Tracing mutations in a minibinder against a Nocardia carnea protein

The binder covers a largely nonpolar surface made of the target's N-terminal stretch, a neighboring strand and several flanking helices. The target is an unannotated protein from Nocardia carnea, possibly a single domain of it, and the binder is a 63-residue miniprotein.

Target sequence: MYVLDYRLAPENPYPAALDDAVAAFRELVRSHGFTPDRIAIAGDSAGGGLTVATARRLVDDGARPAALGLISPWVDPGARDAVKPRDLVVNTGWSNSSADAYLGAGDPLDQGFAPLQGNLDELPPVVMHVGTDEVLYPQITAFADKLRLSGVELEYIEYKKLWHVAHLQASILREAAEAVQHMGAYLGRKLRAEQKSDVSEAVLAEPAAGDIA

Starting binder: MKYSMYILVESDDDENGLLISSFKPNKSLINFLILLFRYVFGVSSSDISIEVVDDDVIIKKKK

Folding the sequences together gives this model.
Amino acid sequence: MYVLDYRLAPENPYPAALDDAVAAFRELVRSHGFTPDRIAIAGDSAGGGLTVATARRLVDDGARPAALGLISPWVDPGARDAVKPRDLVVNTGWSNSSADAYLGAGDPLDQGFAPLQGNLDELPPVVMHVGTDEVLYPQITAFADKLRLSGVELEYIEYKKLWHVAHLQASILREAAEAVQHMGAYLGRKLRAEQKSDVSEAVLAEPAAGDIA
Amino acid sequence: MKYSMYILVESDDDENGLLISSFKPNKSLINFLILLFRYVFGVSSSDISIEVVDDDVIIKKKK
């Protein structure tokens, strides 16, 4: 498990973080011999949106990951769909300023910036968590609906009265610890499930490494 | 607060670990990352070692 240290706005606006994420994934495939279907990617908030955007580039290049894990993902930073001005963690003034810094001079409808506006076809299986009290709740529900309409396998949980990325409180809040357990168990199953589905065919077929890549 | 992205890979070498490089996470973030690592890779809390090498935090299964 690797925590990605990607370049940040405002010093490095979109697409700097996305380029870093794609490069890190490709380095694992090239230099360490991992096939894309043995790798899952996950993220929270801005890192959640980044996860989807990264997966889009990888799928388009034929390098589909095993699964995506999304915690309170920020999938449309240009959106004006908030039903309230703030929650426990996020306010719309702060999130709008952060979105402007991240966008830089880019197109706010570019799918690398706003995955909700983009193509979701053929994305790998997704586990997604959101708190119902989040400012991001409307865009995340819209994203869940779009994933389903695109035929993406989706495990979606809404946590009643939880806040933005409540998973960070897992050491002191049972509901947050259970959410982390659910996310981890799902991703772990997907990392291992690819092996069981191909075992019989792999035995009968040519033992070529990276036959899925 | 820095929101994060994670890359998870099942190693064939029995060398599954968590690497945090280039920044010092707060207690909430490190506890979350350890818990996520444990549930992804099926590791109990008693089987974890924590090492600091230069500025890197390495969490791995005990031998």
């Amino acid at each position: 498990m690797y925590v990605l240290d990607y370049r940040l706005a405002p010093e490095n606006p979109y697409p700097a973080a996305l380029d870093d994420a794609v490069a890190a994934f490709r380095e694992l495939v090239r230099s360490h011999g991992f096939t894309p279907d043995r790798i899952a990617i996950a993220g929270d908030s801005a890192g959640g949106g980044l996860t989807v955007a990264t997966a889009r580039r990888l799928v388009d290049d034929g390098a589909r990951p095993a699964a995506l894990g999304l915690i309170s993902p920020w999938v449309d930073p240009g959106a004006r769909d908030a039903v309230k001005p703030r929650d426990l963690v996020v306010n719309t003034g702060w999130s709008n300023s952060s979105a402007d810094a991240y966008l830089g001079a880019g197109d706010p409808l570019d799918q690398g910036f706003a995955p909700l506006q983009g193509n979701l076809d053929e994305l790998p299986p997704v586990v997604m968590h959101v708190g119902t009290d989040e400012v991001l709740y409307p865009q995340i529900t819209a994203f869940a609906d779009k994933l389903r309409l695109s035929g993406v396998e989706l495990e979606y949980i809404e946590y009643k009265k939880l806040w933005h990325v409540a998973h960070l409180q897992a050491s002191i809040l049972r509901e947050a610890a259970e959410a982390v357990q659910h996310m981890g168990a799902y991703l772990g199953r997907k990392l291992r499930a690819e092996q069981k589905s191909d075992v019989s065919e792999a035995v009968l077929a040519e033992p070529a490494a990276g036959d899925i890549a | 607060m820095k929101y994060s992205m994670y890359i998870l890979v099942e190693s064939d070498d029995d060398e599954n670990g968590l690497l945090i490089s280039s920044f010092k996470p707060n207690k909430s973030l490190i506890n979350f990352l350890i818990l996520l690592f444990r549930y992804v890779f099926g590791v109990s809390s008693s089987d974890i070692s924590i090492e600091v090498v230069d500025d890197d935090v390495i969490i791995k299964k005990k031998k």

All structures and outcomes here are computed predictions, with nothing measured at the bench. Each variant is built from, and compared with, the best design so far, called the parent.

Variant 1. Two mutations come together: I to W at position 7, in the binder's first strand, and L to F at position 19, in its second. I7 pairs its backbone with target Y2 and rests against A24, L28 and I41, while L19 pairs with target M1 and V3 and touches Y2. Binding under these mutations is predicted to improve, and both carry forward. The pose shifts, with W7 adding target A21 and F25 to the side-chain contacts and hydrogen bonding to target Y6. F19 touches only target M1, and the old backbone pairings at both positions disappear. The large indole plausibly fills a nonpolar hollow better, but this variant cannot divide the credit.

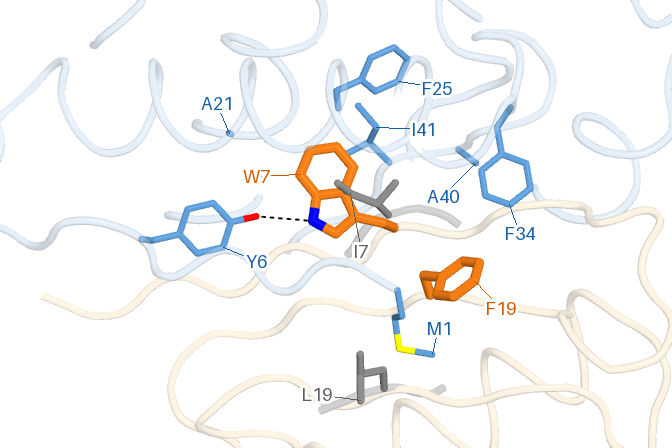
I to W at position 7 and L to F at position 19 near target M1, Y6, A21, F25 and I41, with old side chains gray, new ones orange and target residues blue. These views use one predicted model apiece and draw its polar contacts as dashes; the text counts only contacts that most of the models share.

Variant 2. The mutation is V to L at position 9, where the first-strand valine contacts target F34 and I39. The resulting binder is predicted to hold the target more tightly than the parent, and becomes the new parent. L9 keeps both contacts and also reaches target Y2 and L28. Its extra carbon probably extends the nonpolar packing beside W7, which shares L28.

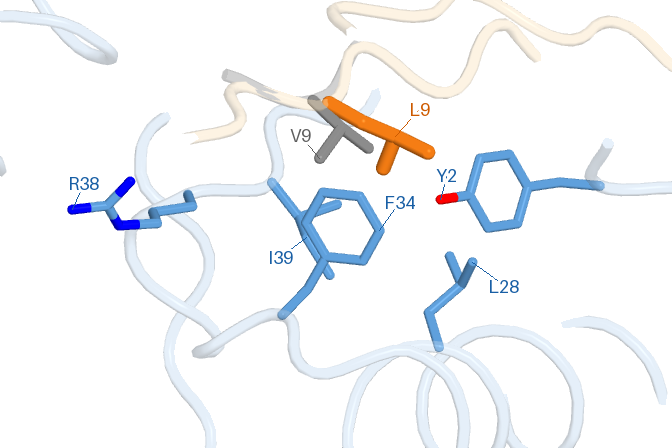
V to L at position 9, with target Y2, L28, F34 and I39.

Variant 3. This variant combines M to R at position 1 with L to I at position 36. In the parent, the binder's terminal methionine pairs its backbone with target A9 and lies against S98 and Y102, while the helix residue L36 touches target V180. The pair makes the binder less sticky in the model, so neither is kept. R1 only grazes target A46. I36 keeps V180 and adds M183, but binder L35 loses target A177 and V180. Either the charged terminus or the altered helix packing could be responsible.

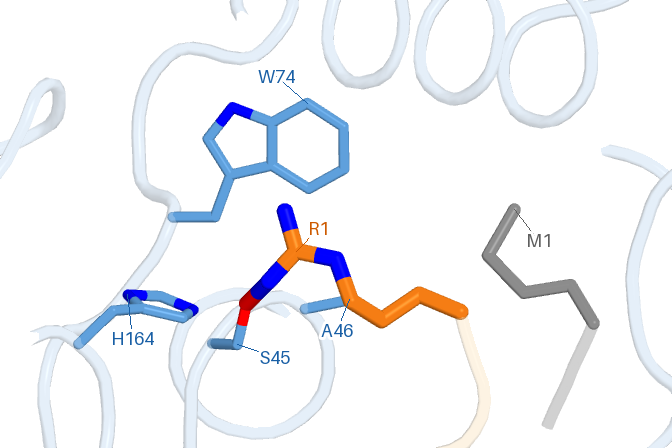
M to R at position 1 near target S45, A46, W74 and H164, with the old binder laid onto the new pose.

Variant 4. Next is S to P at position 11, in the loop after the first strand, where serine just brushes target F34 and R38. The predicted effect is strongly unfavorable. Proline makes the same faint contacts, while binder M1, W7 and L9 lose target Y102, L4 and Y2, respectively. Its ring may restrict the loop in a way that unsettles the preceding strand.

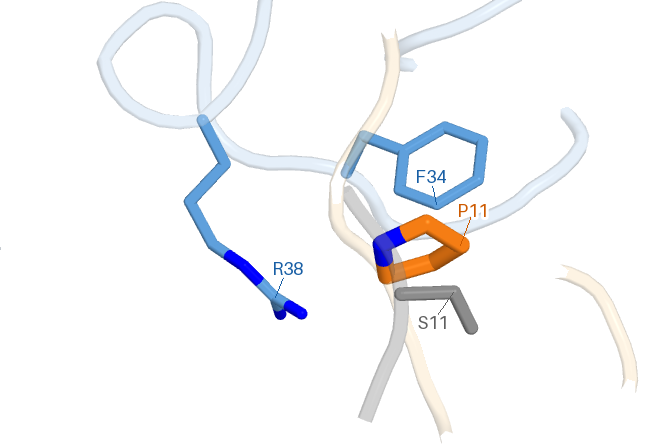
S to P at position 11, with target F34 and R38.

Variant 5. The same serine, with its light touch on target F34 and R38, now undergoes S to L at position 11. Predicted binding is impaired, though less severely than with proline. Leucine finds no stable partner, and binder E10 loses its packing against target R38. Local contacts explain little, but both results suggest that this loop suits a small, polar residue.

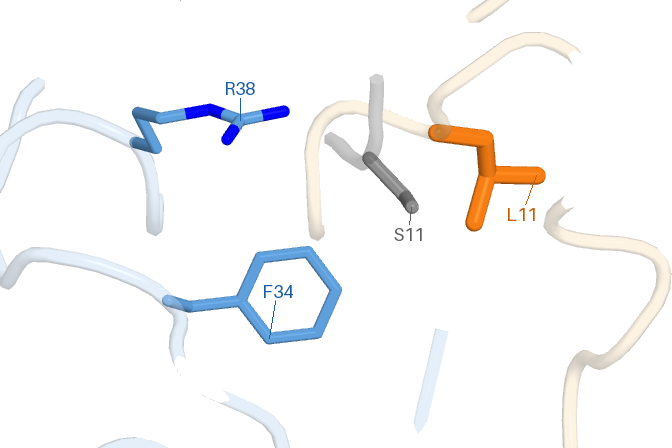
S to L at position 11, with target F34 and R38.

Variant 6. Here the mutation is V to P at position 40, where the helix valine rests on target G184 and its backbone hydrogen bonds to R192. The result is a much looser binder than the parent, by prediction. P40 retains both interactions, although binder L8 loses target A40 and binder L35 loses target V180. Proline lacks the amide hydrogen that a helix normally uses, so a distorted helix is a reasonable guess.

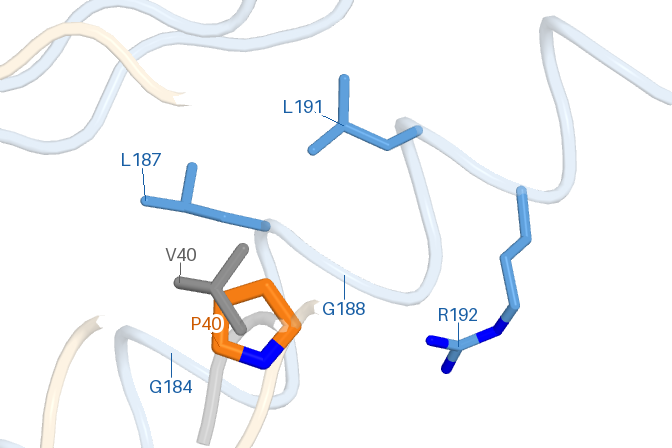
V to P at position 40, with target G184, L187, G188, L191 and R192.

Variant 7. W to L at position 7 replaces the ring that sits among target L4, A21, F25, L28 and I41. This leaves the binder far less sticky in the model. L7 keeps F25, L28 and I41, touches A24 and pairs its backbone with target Y2, but no longer reaches L4 or A21. Binder Y3 also loses target L8 and A17. This single mutation shows that tryptophan matters in this parent, probably because leucine is too small to span the hollow.

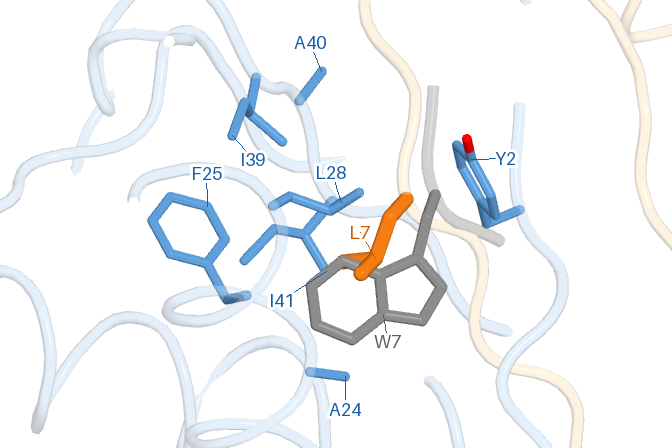
W to L at position 7, with target Y2, A24, F25, L28 and I41.

Variant 8. F to P at position 19 changes a second-strand residue that, in the current parent, leans on target Y2. The computed effect is highly unfavorable. The model cannot place this binder with confidence, so no new contacts can be read. Proline may disrupt the strand's hydrogen bonding and hence the fold, which says little about whether phenylalanine itself is needed.

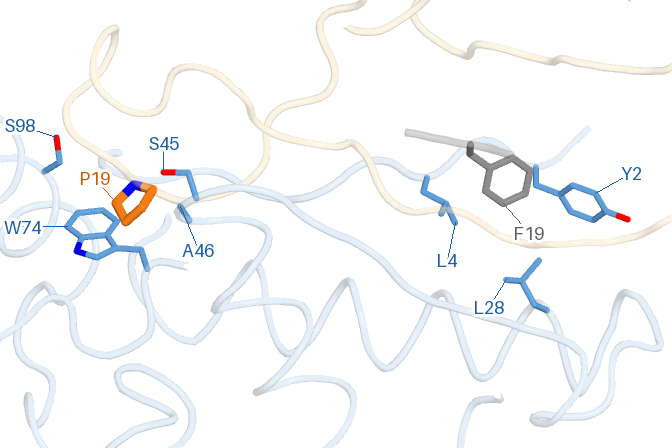
F to P at position 19, with the variant laid onto the earlier design's pose near target Y2, L4 and L28.

Variant 9. The mutation is Y to W at position 6. This first-strand tyrosine pairs its backbone with target A42, lies over A42 and G43, and hydrogen bonds to D44. Binding under this mutation is predicted to weaken. W6 keeps the pairing and packing and adds target I71, but meets D44 without a hydrogen bond. The tyrosine hydroxyl, a good partner for a carboxylate, seems to be worth more than a larger ring.

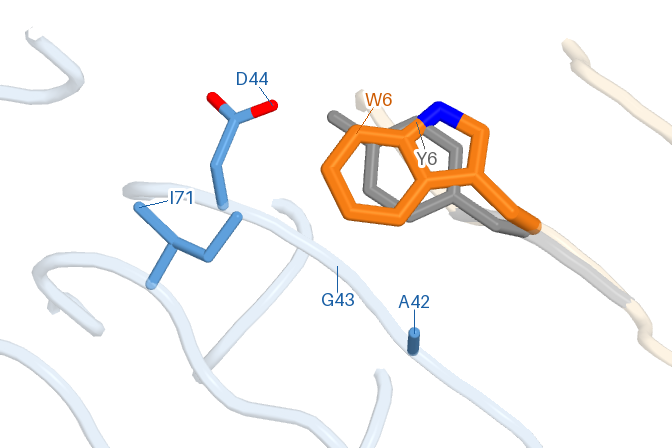
Y to W at position 6, with target A42, G43, D44 and I71.

Variant 10. S to F at position 21 alters a second-strand serine that makes only glancing contact with target L4 and Y6. This binder is expected to hold the target far more loosely than the parent. The pose shifts, and F21 settles among target L4, Y6, A21, I41, G47, L50, T51 and T54, pairing its backbone with A42 and D44. Binder M5 occupies part of that site in the parent, and binder Y3 now loses target A17, L50 and Y102. The ring apparently competes with the first strand, so one residue's rich contacts can come at the expense of the whole interface.

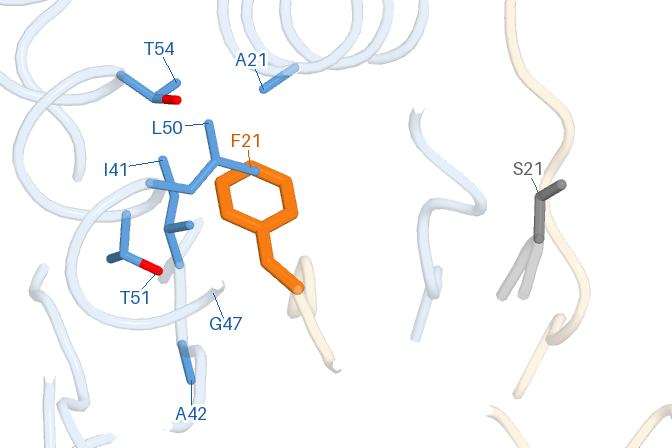
S to F at position 21 among target A21, I41, G47, L50 and T54, with the old binder laid onto the new pose.

Variant 11. K to A at position 60 shortens a fourth-strand lysine that scarcely meets target M1. The binder comes out about as sticky as before in the model, and the parent stays. A60 has no lasting target contact, which suggests that the lysine contributes little at this edge.

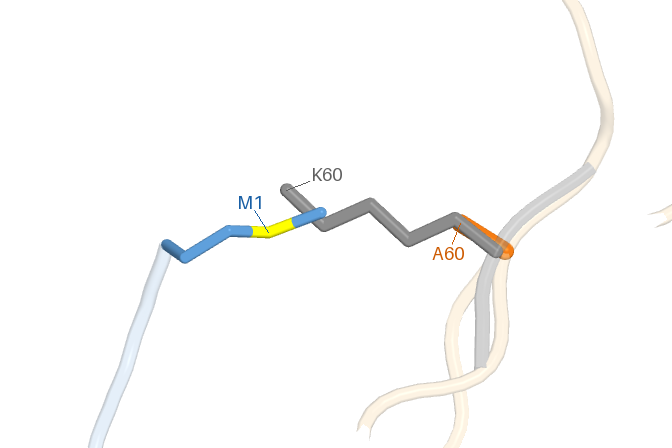
K to A at position 60, with target M1.

Variant 12. W to I at position 7 and L to V at position 9 restore the starting residues while leaving F19. In the parent, W7 touches target L4, A21, F25, L28 and I41, and L9 touches target Y2, L28, F34 and I39. The predicted effect is unfavorable. I7 regains A24 and the backbone pairing with Y2 but gives up L4, A21 and F25, while V9 keeps only F34 and I39. Their separate costs are unknown, but the result fits the earlier signs that this patch rewards larger side chains.

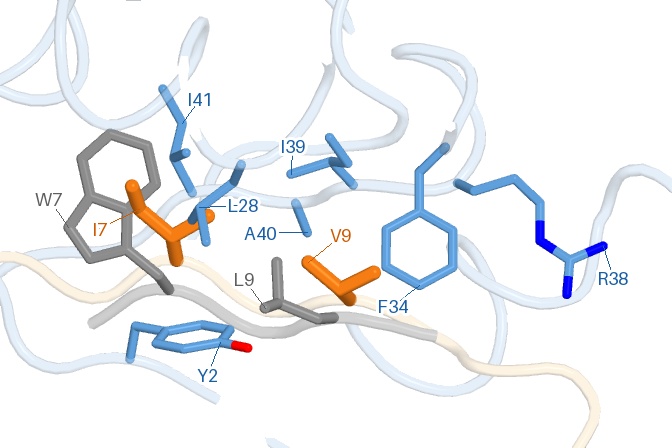
W to I at position 7 and L to V at position 9, with target Y2, L28, F34, I39 and I41.

Variant 13. M to Y at position 5 replaces a first-strand methionine nestled against target A21, G47 and L50. Predicted binding is badly impaired. The pose shifts, Y5 contacts target L4, A21 and I41, and binder Y3 loses target L8, A17 and Y102. A rigid ring with a polar tip probably cannot fit where flexible methionine does.

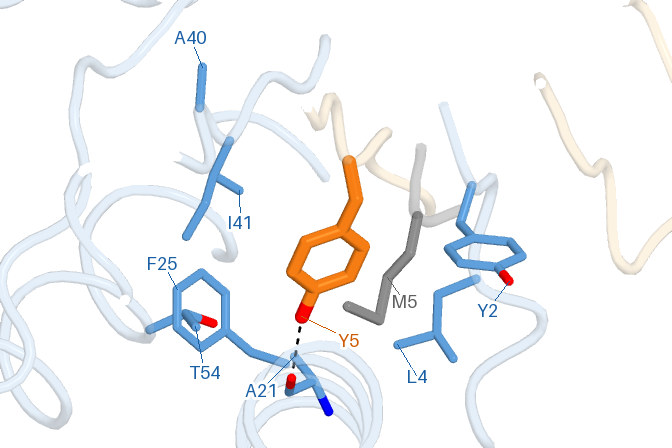
M to Y at position 5 near target L4, A21, F25 and I41, with the old binder laid onto the new pose.

Variant 14. The mutation is D to Q at position 56, in the fourth strand, where aspartate only skims target V3 and L4. The resulting binder is predicted to be tighter than the parent and replaces it. Q56 lies against both residues and hydrogen bonds to the backbone of L4. Glutamine is longer, uncharged and able to donate a hydrogen bond, all of which plausibly suit this nonpolar stretch with its available backbone.

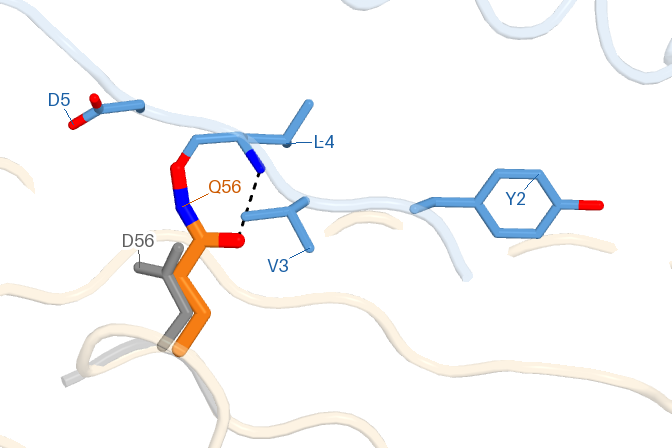
D to Q at position 56, with target Y2, V3, L4 and D5.

Variant 15. F to V at position 32 changes a helix residue that contacts target I71, H167, L168 and V180. The mutation reduces the binder's predicted stickiness and is not kept. Of those partners, V32 holds only L168. Valine is probably too short to bridge the pocket, and a new contact between binder L36 and target M183 does not compensate.

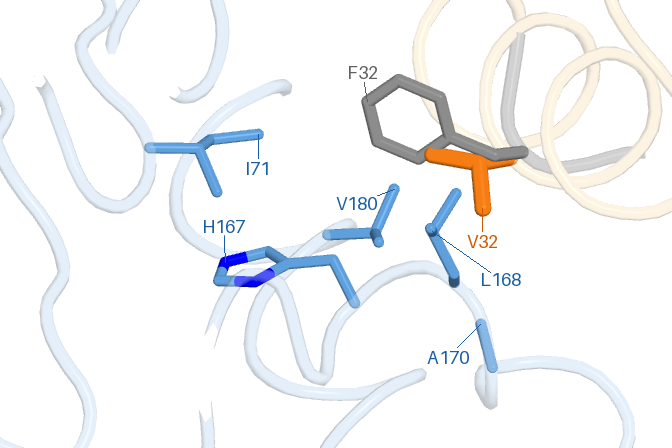
F to V at position 32, with target I71, H167, L168 and V180.

The best design is variant 14, which carries W7, L9, F19 and Q56. It is predicted to bind far better than the starting binder, and its modelled interface is confident.

Final binder: MKYSMYWLLESDDDENGLFISSFKPNKSLINFLILLFRYVFGVSSSDISIEVVDDQVIIKKKK

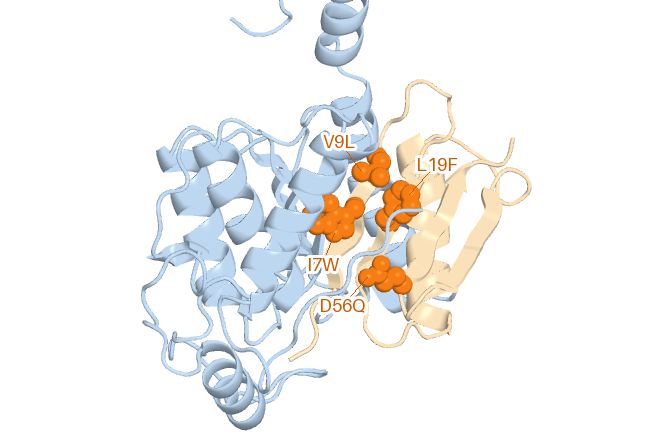
The final complex, with the target pale blue, the binder pale orange and side chains that differ from the start as orange spheres.

The predictions favor a binder whose first strand pairs with the target around A40 and A42, with side chains matched to each site. They favor flexible methionine at binder position 5, tyrosine at 6 to hydrogen bond with target D44, broad tryptophan at 7 against target A21, F25 and L28, and leucine at 9 against target L28, F34 and I39. Beyond that strand, they favor phenylalanine at 32 to span target I71, H167, L168 and V180, and glutamine at 56 to reach the backbone of target L4. Position 60 tolerates alanine, while the individual value of F19 remains unsettled.

The same predictions argue against proline at binder positions 11, 19 and 40, leucine at 11, smaller side chains at 7 and 32, tryptophan at 6, and the aromatic replacements tried at 5 and 21. Added bulk appears to help where it fills available nonpolar space while preserving hydrogen bonds and the seating of the first strand.